The starting design is a 125-residue nanobody modelled against a pyruvate/ketoisovalerate oxidoreductase catalytic domain-containing protein from unclassified Acidobacteriota. Nothing here is measured: the structures are predictions, and each mutation's effect is inferred from how a model rates the interface. Numbering is sequential along each chain, without an antibody numbering scheme.

Target sequence: MRIKVAGFGGQGVLLLGQILAEAGMAAGLEVSWLPSYGPEMRSGTSHCHVRLGTAPVDSPLVSRPNVLLALNEPSLRKFLPAVVPGGWVFYNGPAVPEDCGRDDVRWLVRPFTELADELGEPRAGNVVMLGAWMETSGVLSEETVAAALARLVKSKRWLELDQRALWCGRETAKTGDAQTT

Starting nanobody: QVQLVESGGGSVQAGGSLRLSCAASGSTFKIVMMGWFRQAPGKEREGVAALIPQIDKTYYADSVKGRFTVSLDNAKNTVYLQMNSLKPEDTALYYCAAQRRRSSSDDPFVGYRYWGQGTQVTVSA

The nanobody sits across the target loop running from Gly138 to Ser141. Its CDR3 follows this loop to the acidic helix bearing Glu142 and Glu143, and also reaches the target's Lys174 and Asp177. CDR2 rests near the target's Met1, Leu29 and Val139, while CDR1 meets Arg106, Gly138 and Asp177. Mutations are always in the nanobody, and each trial is compared with the parent, the best design so far.

Trial 1 combines Arg101→Glu and Ser104→Gly in CDR3. Arg101 lies against the target's like-charged Lys174, while Ser104 touches Glu142 and forms a main-chain hydrogen bond with Glu143. The pair is predicted to bind far worse, with no reliable placement. Glutamate might suit Lys174, but the target's acidic Glu135 is also nearby, and glycine may loosen the loop.

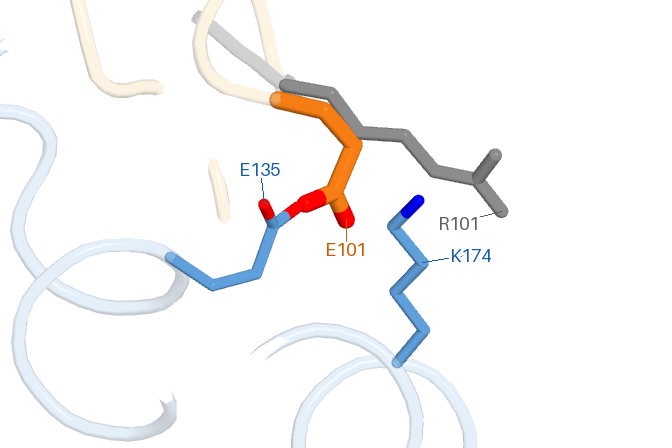
Arg101→Glu on the parent's pose near Glu135 and Lys174, with the old side chain gray, the new one orange and target residues blue. The close-ups each come from a single predicted structure, whose polar contacts are dashed; the description keeps to bonds found in a majority of the models.

Trial 2 introduces Ile55→Phe and Arg100→Trp. Ile55, in CDR2, nestles against the target's Met1, Leu29 and Val139, and Arg100 forms a salt bridge with Asp177. These mutations are predicted to destabilize the complex greatly, leaving its arrangement uncertain. An aromatic ring may crowd the hydrophobic patch, and tryptophan cannot keep the salt bridge; either could be responsible.

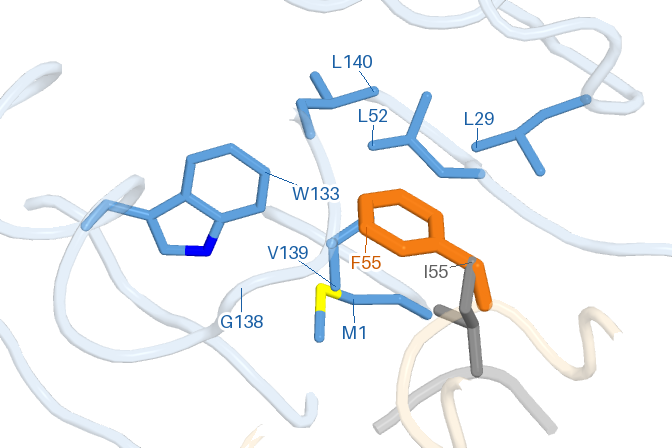
Ile55→Phe on the parent's pose, with the target's Met1, Leu29 and Val139.

Trial 3 tests Asp106→Thr alone. This CDR3 aspartate hydrogen-bonds to the target's Ser141 and Thr144 and makes a backbone hydrogen bond with Glu143, whose negative charge is close to its own. Binding is predicted to weaken sharply, and no dependable pose emerges. Threonine removes the like charge, but its branched side chain may fit poorly at the start of the target helix.

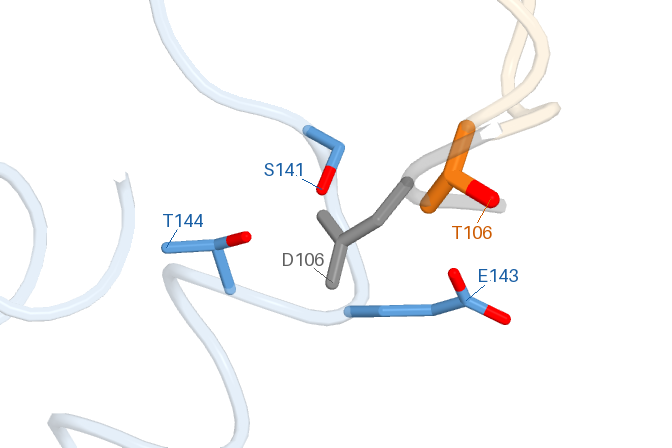
Asp106→Thr beside the target's Ser141, Glu143 and Thr144.

Trial 4 makes Arg102→Phe. Arg102 lies along the target's Gly138 and Ser141 and hydrogen-bonds to the backbone of Gly138 and Val139. The variant heavily underperforms in silico and cannot be placed with confidence. Phenylalanine has no side-chain donors, so it probably leaves those backbone carbonyls without a partner.

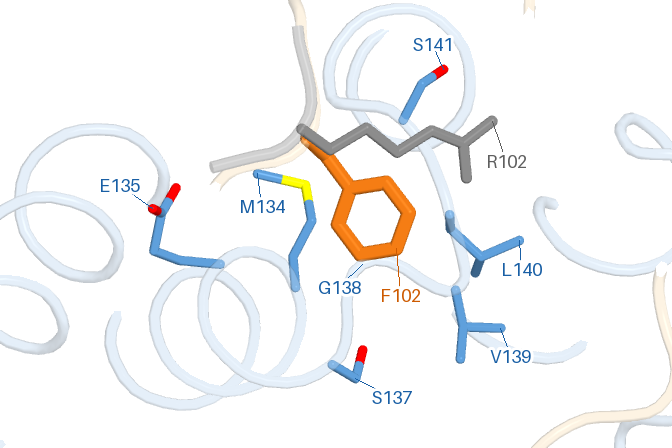
Arg102→Phe on the parent's pose, along target residues Gly138 to Ser141.

Trial 5 pairs Ile55→Lys with Arg101→Glu, changing the residue on the target's Met1, Leu29 and Val139 and the one beside Lys174. Predicted binding is much worse, and the docking is unresolved. Burying lysine among nonpolar groups is likely costly. Glu101 has now appeared in two poor variants, though never alone.

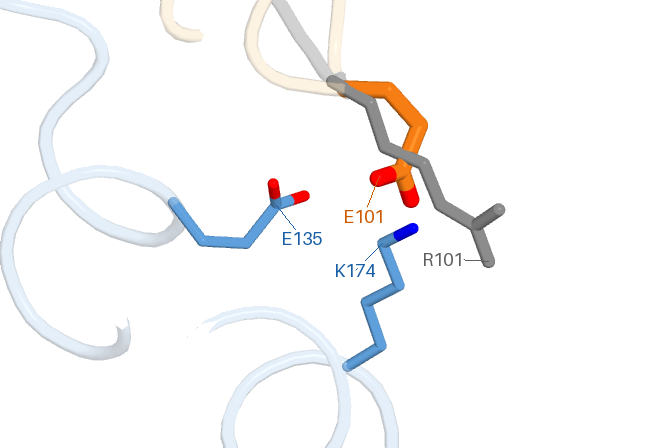
Arg101→Glu on the parent's pose, with the target's Glu135 and Lys174.

Trial 6 applies Asp56→His and Ser104→Asn. Asp56, in CDR2, only grazes the target's Thr54, whereas Ser104 adjoins Glu142 and Glu143. The combination is predicted to weaken binding severely and yields no trustworthy pose. The parent's contacts do not explain this, since Asp56 is peripheral and asparagine could keep the main-chain bond.

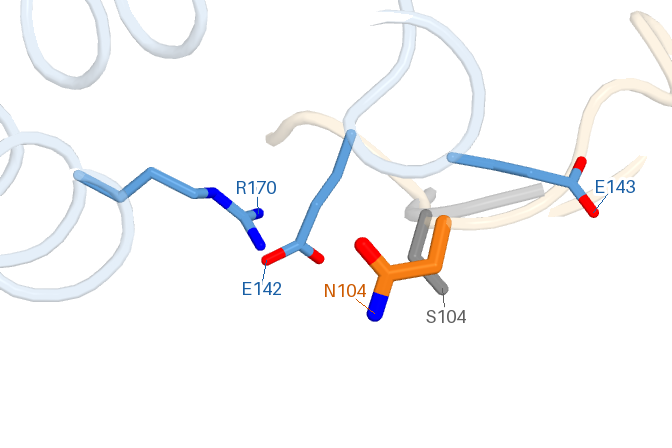
Ser104→Asn on the parent's pose, near the target's Glu142, Glu143 and Arg170.

Trial 7 changes the same positions, near the target's Thr54 and Glu142, with Asp56→Gly and Ser104→Arg. This pair is predicted to stabilize the complex, and the variant becomes the parent. Gly56 still just brushes Thr54, and Arg104 keeps both the contact with Glu142 and the main-chain bond to Glu143. A positive charge plausibly suits these glutamates, and glycine may ease the CDR2 turn, but neither mutation is isolated.

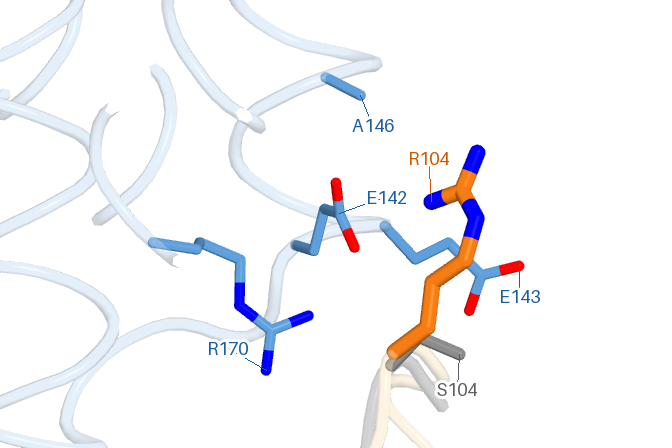
Ser104→Arg among the target's Glu142, Glu143, Ala146 and Arg170.

Trial 8 introduces Phe29→Ser and Ile55→Ser. Phe29, in CDR1, leans on the target's Arg106, and in the new parent Ile55 contacts Leu29, Leu52, Gly53 and Val139. The complex is predicted to be far less stable, with no well-defined arrangement. Both mutations trade a hydrophobic side chain for a small polar one, probably sacrificing packing.

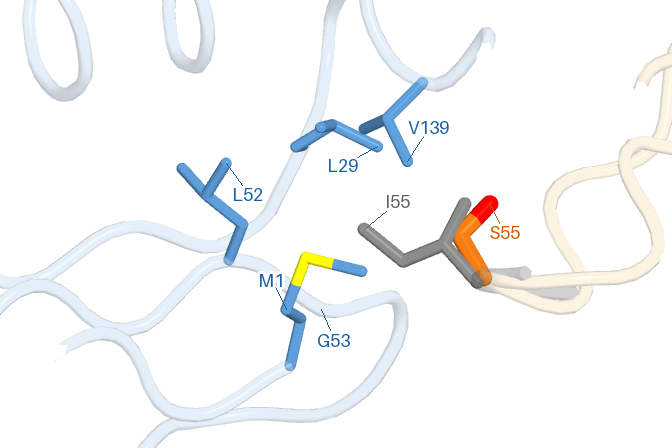
Ile55→Ser on the parent's pose, with the target's Leu29, Leu52, Gly53 and Val139.

Trial 9 tests Arg102→Lys. Arg102 retains its bonds to the target's Gly138 and Val139, and its own backbone now hydrogen-bonds to Arg170. The variant is predicted to bind much worse, and its position is uncertain. Charge alone appears insufficient: lysine lacks the flat guanidinium group that can span neighboring carbonyls.

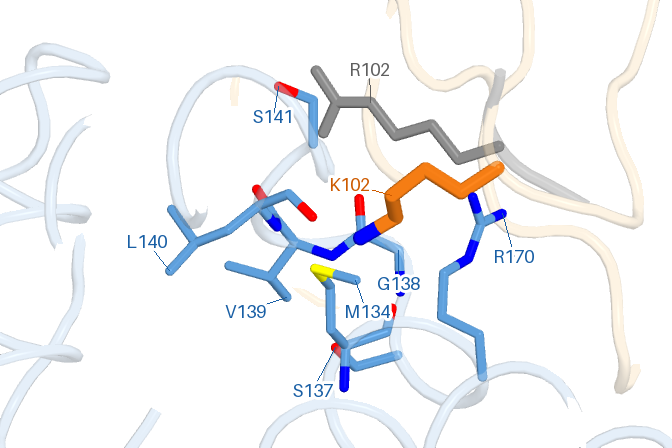
Arg102→Lys on the parent's pose, near the target's Gly138, Val139 and Arg170.

Trial 10 makes Asp106→Ser. In this parent, Asp106 rests against the target's like-charged Glu143 and shares a backbone hydrogen bond with it. The mutation is predicted to strengthen binding and is carried forward. Ser106 keeps that bond and adds a side-chain hydrogen bond to Glu143, apparently turning repulsion into attraction. Threonine offers a hydroxyl too, so its poor result may reflect its extra methyl group or the different parent.

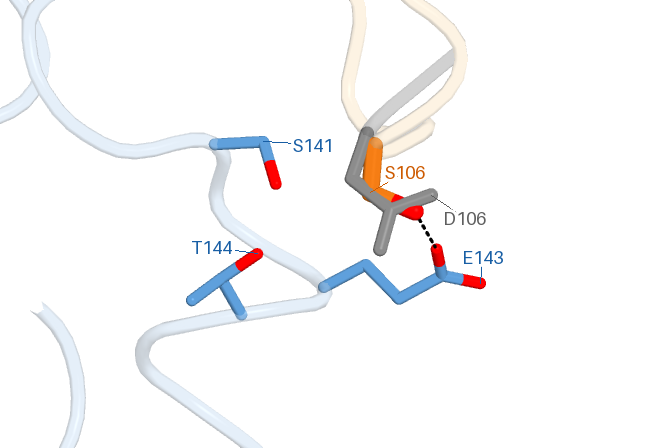
Asp106→Ser beside the target's Ser141, Glu143 and Thr144.

Trial 11 combines Tyr59→Asn with Ser106→Arg. Tyr59, in CDR2, makes slight contact with the target's Ala27, and Ser106 is bonded to Glu143. In silico the pair underperforms by a wide margin, without a credible pose. Arginine complements glutamate in charge but may be too large here, although the lost tyrosine could also matter.

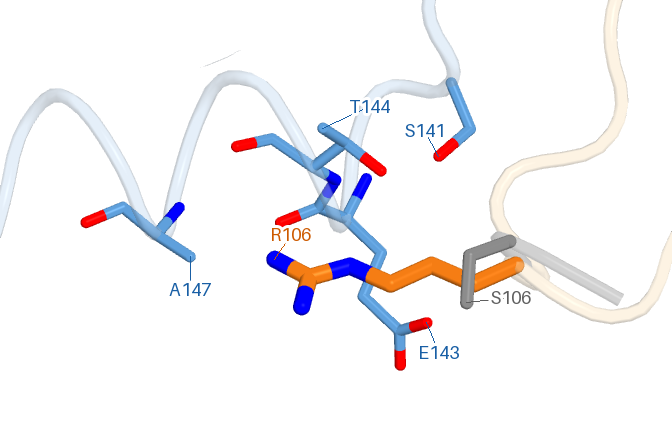
Ser106→Arg on the parent's pose, near the target's Ser141, Glu143, Thr144 and Ala147.

Trial 12 applies Ile52→Lys and Arg102→Ser. Both original residues engage the target's Val139, Ile52 by packing from CDR2 and Arg102 by bonding to its backbone. A large destabilization is predicted, and the model cannot settle on a placement. Serine is probably too short to reach the carbonyls, while lysine brings charge to a nonpolar contact.

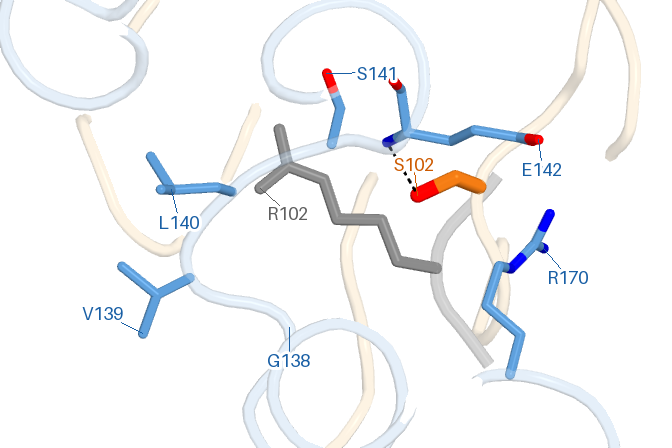
Arg102→Ser beside target residues Gly138 to Glu142 and Arg170.

Trial 13 introduces Ile52→Arg and Lys57→Val. Ile52 touches the target's Val139, and Lys57 lies across Leu29 and Thr54. Together they are predicted to weaken binding greatly, leaving the pose in doubt. A charge at position 52 may again be unsuitable, or valine may lack the reach of lysine.

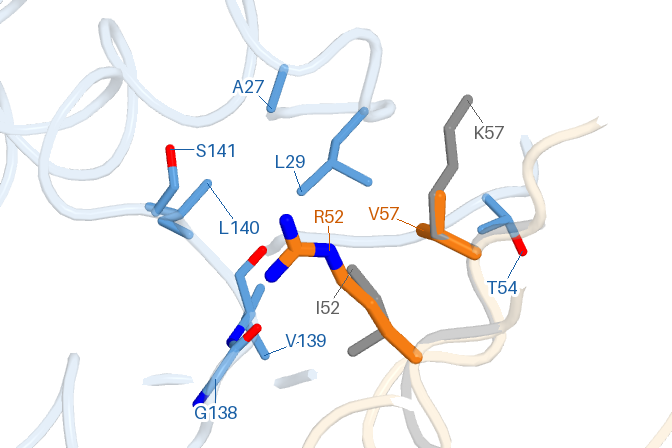
Lys57→Val and Ile52→Arg on the parent's pose, with the target's Leu29, Thr54 and Val139.

Trial 14 tests Ile55→Leu, at the residue seated on the target's Leu29, Leu52, Gly53 and Val139. The variant is predicted to bind worse. Leu55 keeps Leu29 and Val139 but loses Leu52 and Gly53. The nanobody's Gln54 gains contact with Val139 and a hydrogen bond to the backbone of Ser137, without making up the difference. Since the two side chains are isomers, the patch seems to select for shape as well as hydrophobicity.

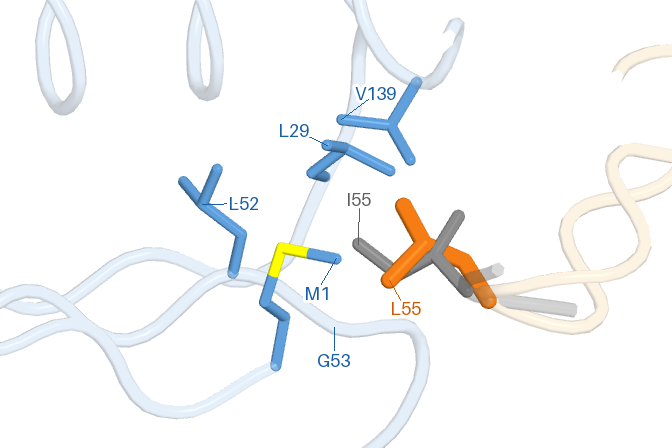
Ile55→Leu among the target's Met1, Leu29, Leu52, Gly53 and Val139.

Trial 15 makes Arg102→Met, at the residue bonded to the backbone of the target's Gly138 and Val139. It falls far short of the parent in silico, with no convincing docking. Methionine is long and flexible but cannot donate those hydrogen bonds, which suggests that packing alone is not enough.

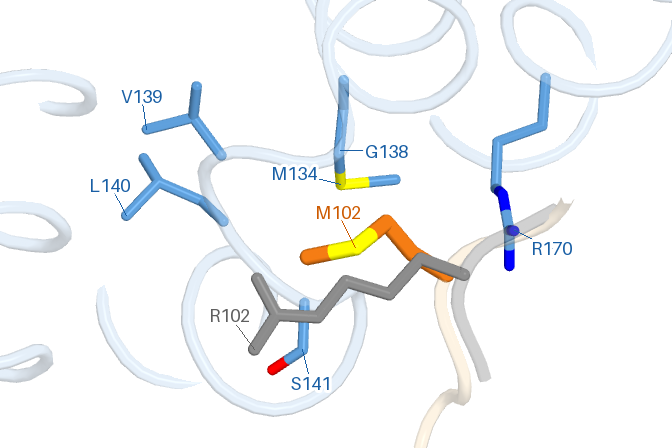
Arg102→Met on the parent's pose, near the target's Met134, Gly138, Val139 and Ser141.

Trial 16 pairs Val32→Pro with Arg101→Lys. Val32, in CDR1, sits on the target's Gly138. Arg101 now forms salt bridges with Glu135 and Glu171, close to the positive Arg170 and Lys174. The mutations are predicted to destabilize the complex markedly, and no reliable pose remains. Proline may distort CDR1, or lysine may bridge the glutamates less well.

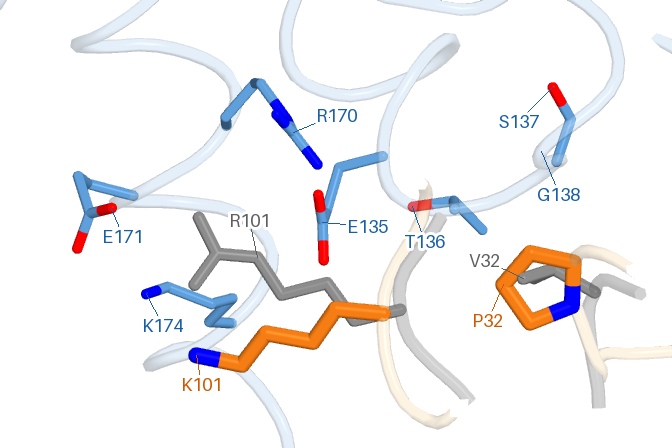
Arg101→Lys and Val32→Pro on the parent's pose, with the target's Glu135, Gly138, Glu171 and Lys174.

The best design overall comes from trial 10 and carries Asp56→Gly, Ser104→Arg and Asp106→Ser. It is predicted to bind far better than the starting design, although its modelled interface is only moderately confident. In this model, Arg104 forms a salt bridge with the target's Glu142.

Final nanobody: QVQLVESGGGSVQAGGSLRLSCAASGSTFKIVMMGWFRQAPGKEREGVAALIPQIGKTYYADSVKGRFTVSLDNAKNTVYLQMNSLKPEDTALYYCAAQRRRSRSSDPFVGYRYWGQGTQVTVSA

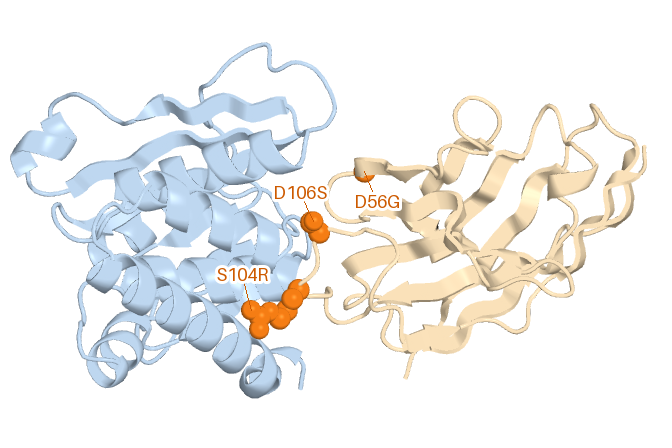
The final complex, with the target pale blue, the nanobody pale orange and side chains that differ from the start as orange spheres.

The predictions favor a binder that grips the backbone of the target's Gly138 and Val139 with arginine at position 102, where phenylalanine, lysine and methionine each fare far worse. At the acidic helix, they favor a small, unbranched hydroxyl at position 106 facing Glu143. They also support arginine at 104 facing Glu142, though its benefit is seen only together with Gly56. The hydrophobic patch around the target's Leu29, Leu52 and Val139 is best matched by isoleucine at 55.

With less certainty, because their replacements come only in pairs, the predictions favor keeping the nanobody's nonpolar Val32 and Ile52 against the target loop, Lys57 over Leu29 and Thr54, and Arg101 between Glu135 and Glu171. They argue against an acid beside Glu143, branching or bulk at position 106, charge at 52 or 55, and even conservative replacements of Ile55 or Arg102.